An aspartate in a short helical stretch was the most distinctive residue of this site, an acidic side chain met by two strands of the binder at once. It belonged to the target, an ATP-dependent zinc protease from Alphaproteobacteria, possibly represented here by a single domain.

Target sequence: MRPLIGWRERVDLPDLGVFGLKAKIDTGARTSALHVENVAEFTGPDGAPWLRFDIPIGNGGGAPQMVNCEVPSGGVRRVKSSTGHLQRRRSIRTHLRIGDYEVEIDITLADRNAMLHPMLLGRTALRNHFLINPGRSFLLSDRETATRTAAPPQRRHRNAGGTGDSQ

Starting sequence of the 86-residue minibinder: MKKKKKKIIYIVVDYSKLSKKQRKRARKEARKLLKEYKKKNKGKVKGFIKFVDSKKNFEEVLKHMPKKQVKIIKKLYRKILRRIKR

In silico complex, binder last:
Amino acid sequence: MRPLIGWRERVDLPDLGVFGLKAKIDTGARTSALHVENVAEFTGPDGAPWLRFDIPIGNGGGAPQMVNCEVPSGGVRRVKSSTGHLQRRRSIRTHLRIGDYEVEIDITLADRNAMLHPMLLGRTALRNHFLINPGRSFLLSDRETATRTAAPPQRRHRNAGGTGDSQ
Amino acid sequence: MKKKKKKIIYIVVDYSKLSKKQRKRARKEARKLLKEYKKKNKGKVKGFIKFVDSKKNFEEVLKHMPKKQVKIIKKLYRKILRRIKR
């Protein structure tokens, strides 16, 4: 079953230690992108290429907090810019979690000036995993953690079922 | 039955009370520790290393982890702290 998501969700990247990150769905992009800073490659503990980088975590009025990550490199990917030019970006493979749904995806790392939605989810993250409602936000990510509660979640057939006698 | 559920090991270090020299040593010790874990498990381990700049962020990471992982993260963090205090 493919869960329904809005055009944006709050997502977790547990391998990177980032939680509640705003992600925008971008079906115009093949590969997902994450805003990072200070990307550097180094030889990891297994002798293979690794990447280190900073992920700024916005806090509204305060200085951004930073998570520094060291993860295996996923190599370099060619991605198209908004002007159609090919760029080379470093990538990683990591787990994406939205609500209770978790999937391993490839993410390119970019120095993006897009702090409101620091992550874009492209087609390879969406295909075979999610259905998209472009008119809604935070559909899957705003669900309560009902799997651990005593009371079962109330679920009517979406919004259509509630018009008769709700309110 | 061989579902390839590799064991995932998270090494999480709170930098907030470490000097620049200690941070550099902590990175080195974290990488060494992951290498030791991979050897003991014959490579059947996925490892991830992260450094956080506040106790709040450290606690936030733990909140989103299963209890078993939290115990391991705390154990490995304490081990790194011991190794850099020479």
């Amino acid at each position: 079953m493919r869960p329904l998501i809005g055009w944006r969700e709050r997502v977790d990247l547990p391998d990177l230690g980032v939680f509640g990150l705003k992600a925008k769905i971008d079906t115009g992009a093949r590969t997902s992108a994450l805003h990072v800073e200070n990307v550097a490659e180094f030889t990891g503990p297994d002798g293979a290429p690794w990447l280190r980088f900073d992920i700024p975590i916005g806090n509204g009025g305060g200085a951004p907090q930073m998570v520094n990550c060291e993860v295996p490199s996923g190599g370099v990917r060619r991605v198209k810019s908004s002007t159609g030019h090919l760029q080379r970006r470093r990538s990683i493979r990591t787990h994406l979690r939205i609500g209770d749904y978790e999937v391993e995806i490839d993410i390119t790392l970019a120095d993006r000036n897009a702090m409101l939605h620091p992550m874009l989810l492209g087609r390879t993250a969406l295909r075979n995993h999610f259905l998209i409602n472009p008119g809604r936000s935070f559909l899957l990510s705003d669900r309560e953690t009902a799997t651990r509660t005593a009371a079962p979640p109330q679920r009517r057939h979406r919004n259509a079922g509630g018009t008769g006698d709700s309110q | 039955m061989k579902k390839k559920k590799k064991k995932i090991i998270y090494i999480v270090v709170d930098y907030s009370k470490l000097s620049k020299k200690q941070r550099k040593r902590a990175r080195k010790e974290a990488r060494k520790l992951l290498k030791e874990y991979k050897k003991k498990n014959k490579g059947k381990v996925k490892g991830f290393i992260k450094f956080v700049d506040s106790k709040k962020n450290f606690e936030e990471v733990l909140k989103h982890m299963p209890k078993k992982q939290v115990k391991i993260i705390k154990k490995l963090y304490r081990k790194i702290l011991r190794r850099i205090k020479r």

That aspartate, Asp15, was flanked by binder residues Tyr10, Phe48 and Lys50. The binder's second strand paired with a target strand, Ile49 and Phe51 forming backbone hydrogen bonds to target Glu70 and Asn68. Its first helix lay against target Phe42, Pro45 and Trp50, and its second against target Gly17 and Phe19.

All structures and effects described here were computed from models of the interface, and none was measured. Each mutant carried substitutions in the binder and was compared with the incumbent, the best design up to that point.

The first mutant changed Phe48 to Arg, removing a second-strand ring that rested against target Asp15. The predicted effect was negative. No reliable complex emerged, although arginine might seem a natural partner for aspartate. Proximity to an opposite charge was evidently not enough.

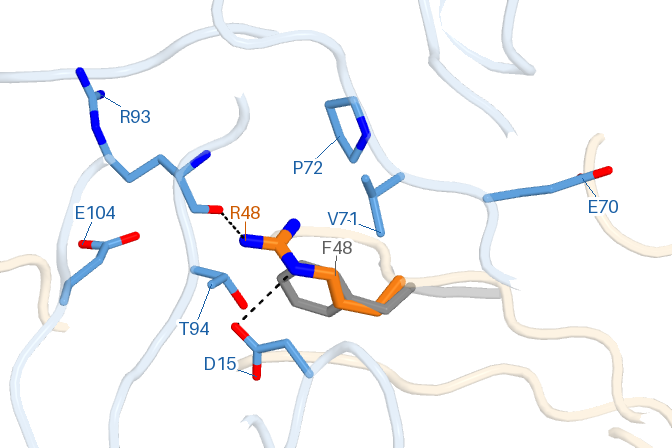
Phe48 to Arg near target Asp15, Val71 and Pro72, with the old side chain gray, the new one orange and target residues blue. The close-ups each come from a single predicted structure, whose polar contacts are dashed; a bond that most other predictions lack is treated as absent in the text.

Tyr10 to Leu was combined with His64 to Asn. The tyrosine, on the first strand, had hydrogen-bonded to target Asp15, while the histidine, on the second helix, touched target Phe19. A large gain was predicted, and this mutant became the incumbent. Leu10 met target Asp15 and Leu16, and Asn64 stayed against Phe19. Binder Ile8 and Phe48 newly reached Asp15 and Leu16 respectively, while binder Lys50 lost its hold on both. Smaller side chains may have let the surfaces settle together, though neither substitution could be credited alone.

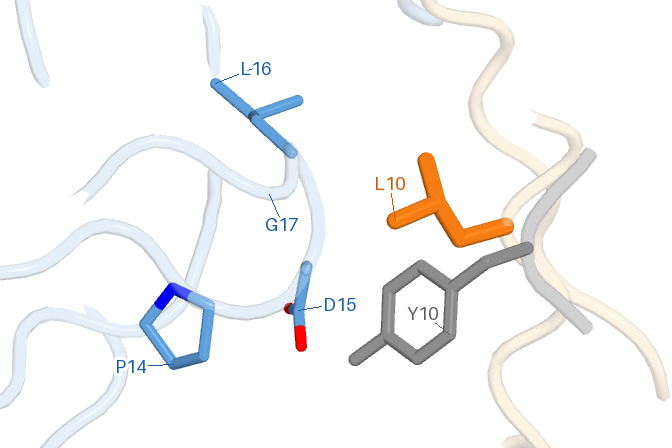
Tyr10 to Leu beside target Pro14, Asp15, Leu16 and Gly17.

Gly47 to Arg came with Glu60 to Asp. The second-strand glycine had only grazed target Trp50 and Pro72, as the second-helix glutamate had target Phe19. The result was a large predicted loss, with no dependable binding mode. Arginine may not have fitted where glycine sat, although aspartate could also have weakened the helix.

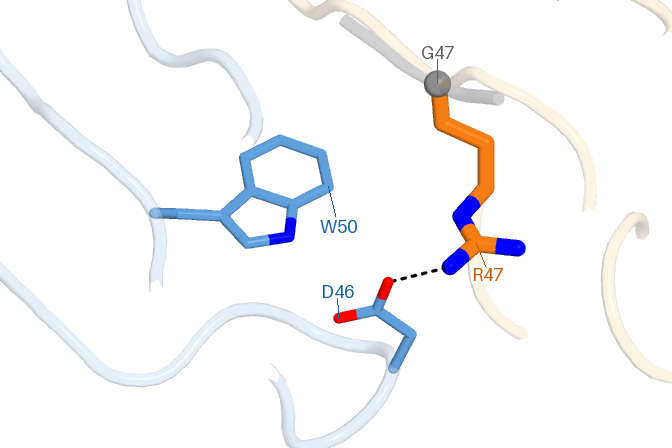
Gly47 to Arg near target Asp46 and Trp50.

Val61 to Ile enlarged a second-helix side chain that touched target Gly17. The prediction was essentially unchanged, and valine stayed. Isoleucine only brushed target Gly17 and Phe19, so its extra carbon apparently found little to bury.

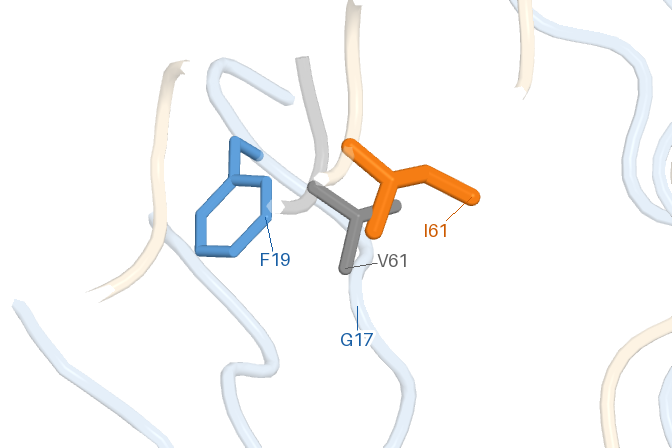
Val61 to Ile beside target Gly17 and Phe19.

Another mutant paired Leu10 to Val with Asn57 to Glu. The leucine had contacted target Asp15 and Leu16, and the asparagine, on the second helix, had hydrogen-bonded to target Gln65. The predicted effect was strongly negative, and the binder could not be placed with confidence. Valine may have been too short for the leucine's patch, but the added charge could also have contributed.

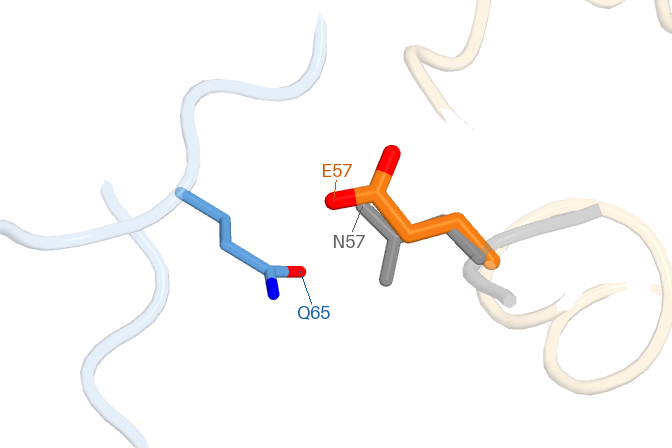
Asn57 to Glu near target Gln65, overlaid on the incumbent's pose.

Ile8 to Leu, on the first strand against target Asp15, was tested with Asn64 to His, which restored the original residue beside target Phe19. A large predicted loss followed. Both new side chains kept the same partners, so the contacts did not explain it.

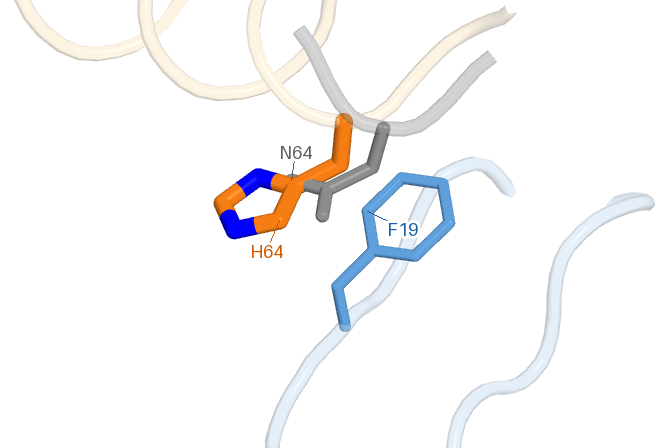
Asn64 to His beside target Phe19.

Leu10 to Glu and Leu34 to Glu replaced one leucine touching target Asp15 and Leu16 and another, on the first helix, touching target Pro45 and Trp50. The predicted loss was large, and no credible complex formed. A carboxylate is costly to bury against nonpolar groups, and the one at position 10 would also have faced target Asp15. Either substitution might have sufficed.

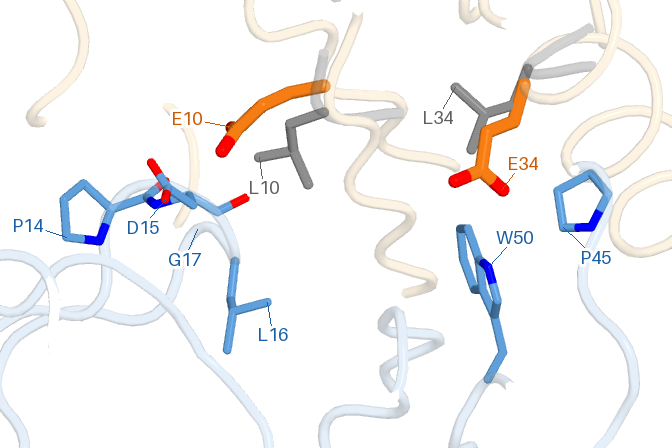
Leu10 to Glu and Leu34 to Glu near target Asp15, Leu16, Pro45 and Trp50, overlaid on the incumbent's pose.

Phe48 to Arg was then tried in the current incumbent, where the ring contacted target Asp15, Leu16, Val71 and Pro72. The predicted effect was strongly negative, and the pose was uncertain. In these surroundings, arginine apparently could not make up for the ring's largely nonpolar contacts.

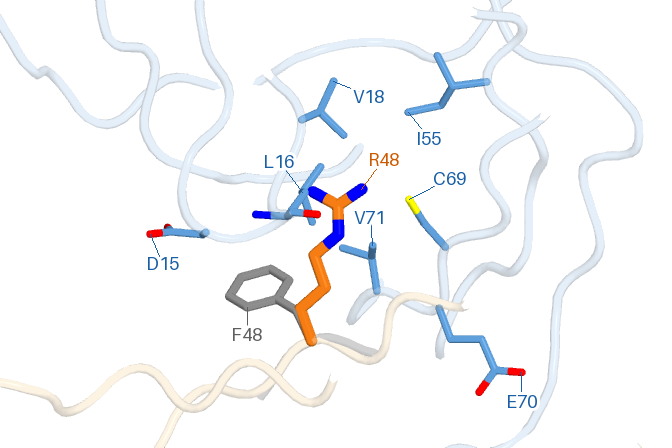
Phe48 to Arg near target Asp15, Leu16 and Val71, overlaid on the incumbent's pose.

Phe48 to Tyr added a hydroxyl to the same ring, alongside Lys5 to Thr in a loop with no lasting target contact. The predicted effect was neutral, and neither was kept. Tyr48 retained the phenylalanine's partners and Thr5 found none, suggesting that either aromatic ring could serve.

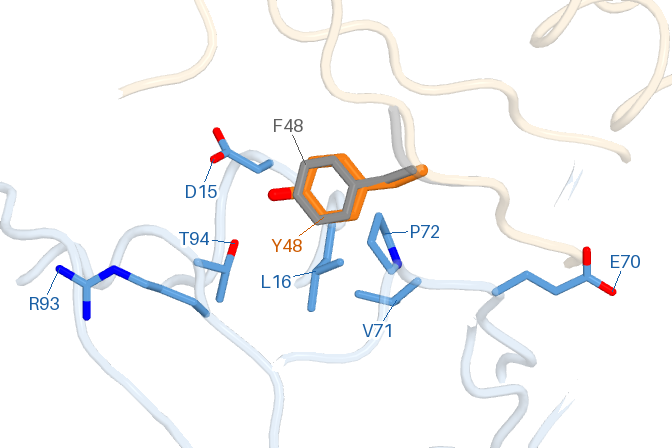
Phe48 to Tyr among target Asp15, Leu16, Val71 and Pro72.

Asn57 to Gln lengthened the amide that hydrogen-bonded to target Gln65. This brought a predicted gain and a new incumbent. Glutamine made the same hydrogen bond, so no new partner accounted for the gain. Its longer reach may have eased the geometry, and it generally suits a helix better than asparagine does.

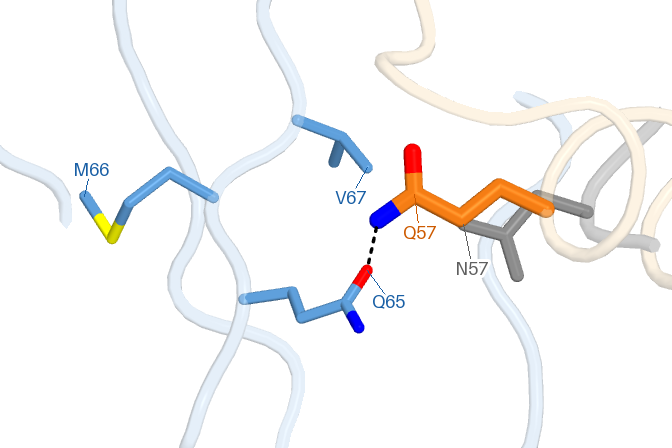
Asn57 to Gln beside target Gln65, Met66 and Val67.

With Gln57 in place, Phe48 to Arg again removed the ring lying against target Asp15, Leu16, Val71 and Pro72. The outcome was a large predicted loss. No trustworthy pose was found, and the change on the second helix had evidently done nothing to accommodate arginine.

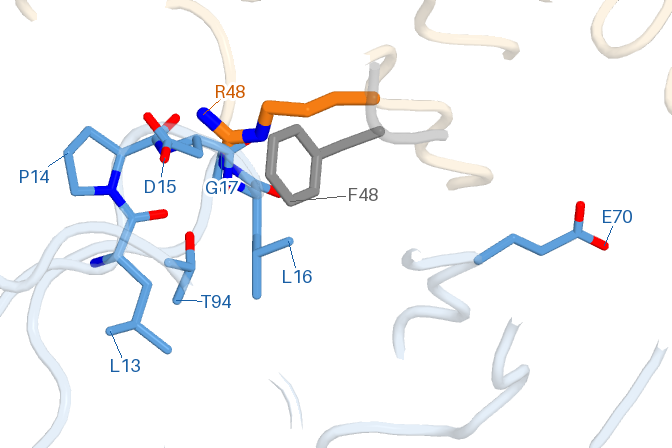
Phe48 to Arg near target Pro14, Asp15 and Leu16, overlaid on the incumbent's pose.

Lys35 to Tyr, on the first helix against target Pro45, was joined by Gln57 to Glu, at the hydrogen bond to target Gln65. The predicted effect was negative. Tyr35 touched target Pro45 and Asp46, and Glu57 kept the hydrogen bond, but binder Leu34 lost contact with Pro45. The tyrosine may have displaced its neighbor, or the loss of positive charge may have suited this acidic site poorly.

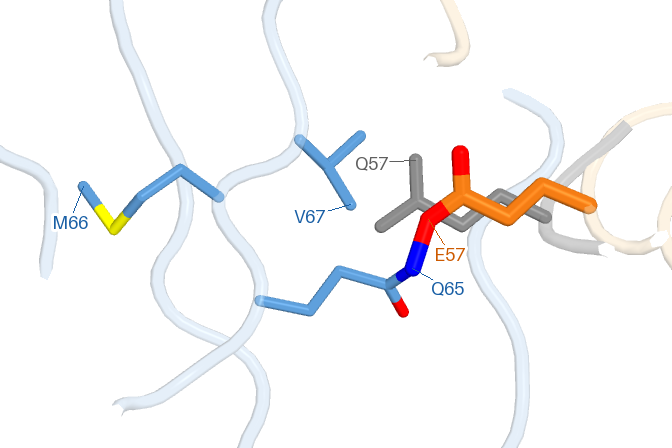
Gln57 to Glu beside target Gln65, Met66 and Val67.

Arg27 to Phe accompanied Met65 to His. The first-helix arginine had formed a salt bridge with target Glu70 and a hydrogen bond to target Asn68, while the methionine, in a loop, touched target Phe19. A large loss was predicted, with no well-defined complex. Phenylalanine could supply neither polar interaction, a plausible cause, although the histidine's share was unknown.

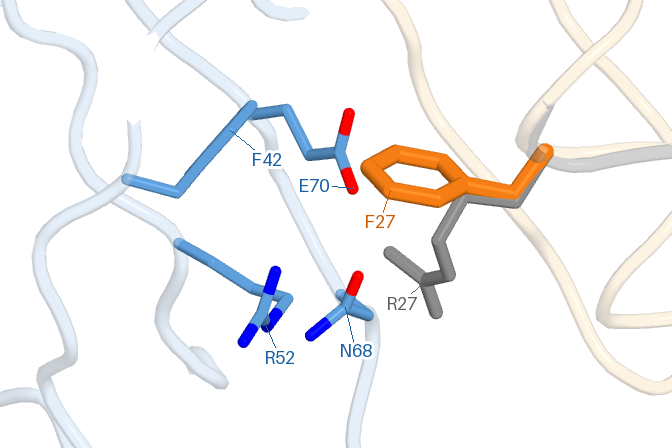
Arg27 to Phe near target Asn68 and Glu70, overlaid on the incumbent's pose.

Gly47 to Val and Lys50 to Tyr both altered the second strand. The glycine lay lightly against target Trp50 and Pro72, and the lysine touched target Gly17 and Val67, hydrogen-bonding to the former's backbone. The predicted effect was strongly negative, and the binder found no convincing position. Added bulk at either point may have crowded the paired strands.

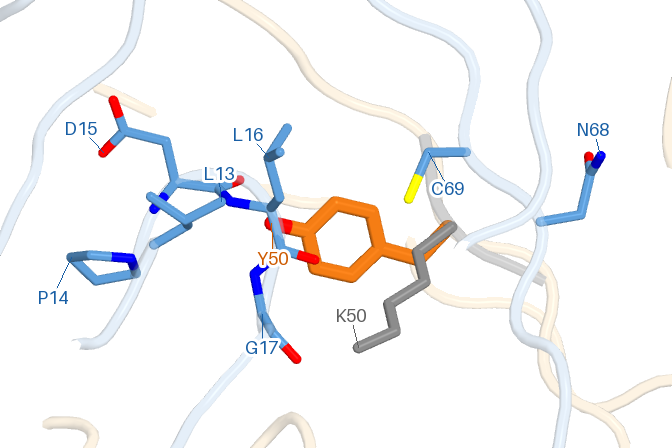
Lys50 to Tyr near target Leu16, Gly17 and Asn68, overlaid on the incumbent's pose.

Lys55 to Arg changed a second-helix residue with no persistent target partner. It produced neither a predicted gain nor a loss, and was not retained. Arginine preserved the charge and likewise stayed clear of the target.

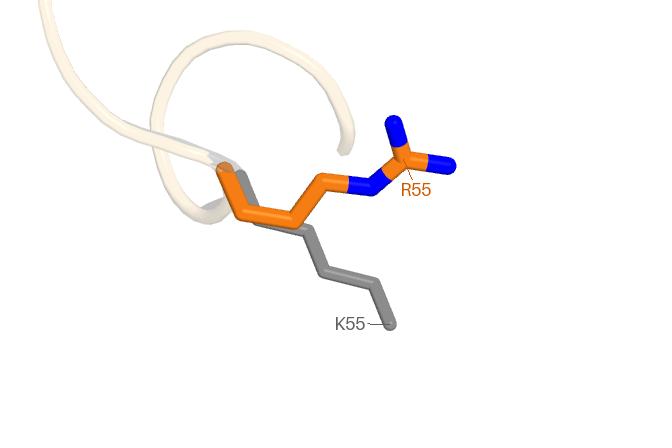
Lys55 to Arg, with no target residue close enough to be drawn.

Lys17 to Ser removed a charge from a binder loop that did not engage the target. The prediction scarcely moved, and lysine remained. Serine made no steady contact either, presumably leaving the interface undisturbed.

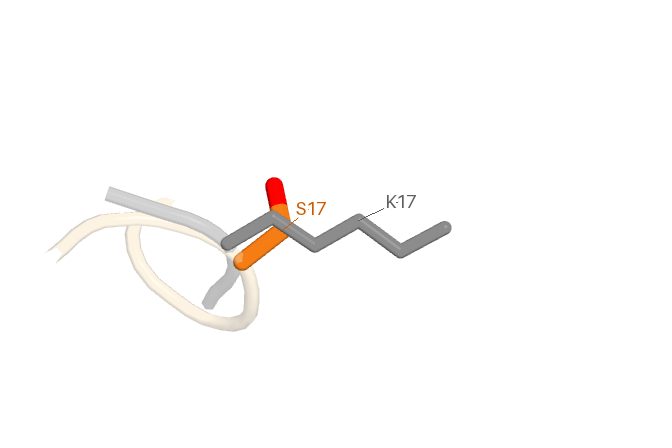
Lys17 to Ser, with no target residue within drawing range.

Phe48 to Arg was next combined with Lys50 to Ala, giving up both the ring against target Asp15, Leu16, Val71 and Pro72 and the lysine against target Gly17 and Val67. The predicted effect was positive, and the pair was carried forward. Arg48 lay along target Asp15, Val71 and Pro72 and hydrogen-bonded to the backbone of target Arg93, while Ala50 made only glancing contact. Binder Val52 now touched target Val67, and binder Asp53 hydrogen-bonded to the backbone of target Met66.

Arginine at 48 had brought a predicted loss whenever Lys50 was present, so the alanine evidently changed what that position could accept. Side chains two apart on a strand point the same way, and removing the lysine may have relieved crowding or charge repulsion. Ala50 was never tested alone, so whether arginine contributed or was merely tolerated remained open.

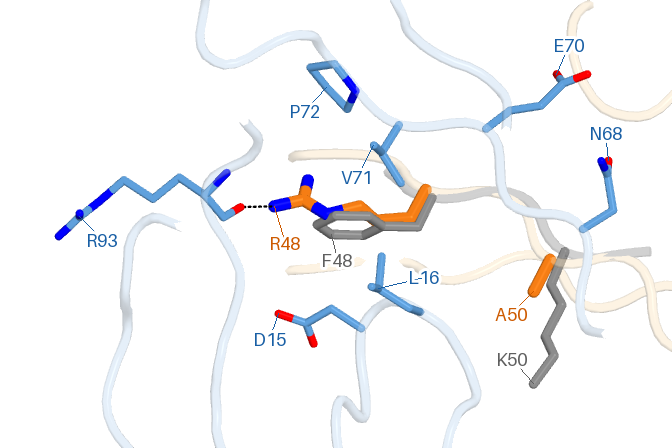
Phe48 to Arg and Lys50 to Ala near target Asp15, Leu16, Val71, Pro72 and Arg93.

Met65 to Leu altered the loop residue then touching target Pro14 and Phe19. The predicted effect was negligible, and methionine was kept. Leucine met the same partners, suggesting that either nonpolar side chain could cover this patch.

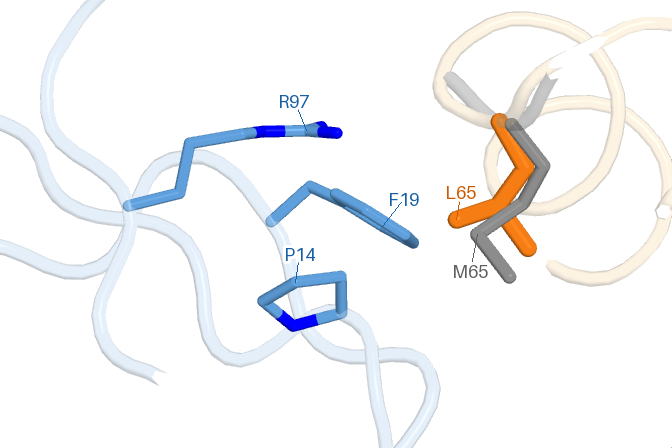
Met65 to Leu beside target Pro14, Phe19 and Arg97.

The best design overall therefore carried Tyr10 to Leu, Phe48 to Arg, Lys50 to Ala, Asn57 to Gln and His64 to Asn. It showed a large predicted gain over the start, and its interface was modelled with confidence.

Final sequence: MKKKKKKIILIVVDYSKLSKKQRKRARKEARKLLKEYKKKNKGKVKGRIAFVDSKKQFEEVLKNMPKKQVKIIKKLYRKILRRIKR

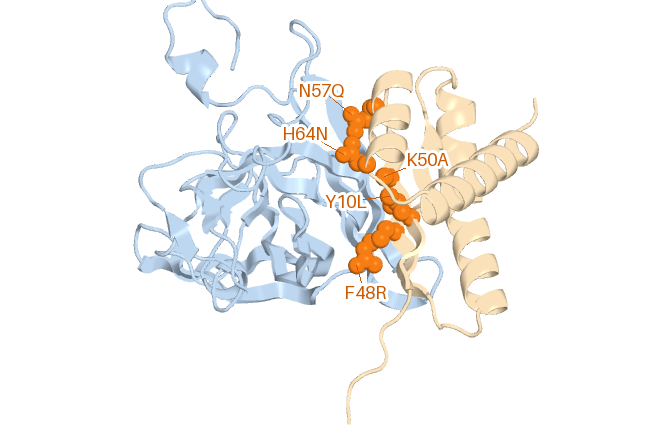
The final complex, with the target pale blue, the binder pale orange and side chains differing from the start shown as orange spheres.

For this target, the predictions favored a binder strand paired through Ile49 and Phe51 with target Glu70 and Asn68, supported by binder Arg27 and Arg31 in salt bridges to Glu70. They favored nonpolar side chains at binder positions 8 and 10 beside target Asp15, at 34 against target Trp50, and at 61 and 65 against target Phe19, with asparagine nearby at 64. Glutamine was preferred at binder position 57, which in the final model lay against target Ile57 and Val67. Binder positions 48 and 50 were best chosen together, either an aromatic ring with lysine or, better, arginine with alanine.

The clearest thing to avoid was Arg48 beside Lys50. The predictions also argued against enlarging binder Gly47, putting a ring at 50, shortening Leu10, placing glutamate at 10, 34 or 57, and removing Arg27, though each of these warnings came from mutants with paired substitutions. Changes away from the interface made little predicted difference.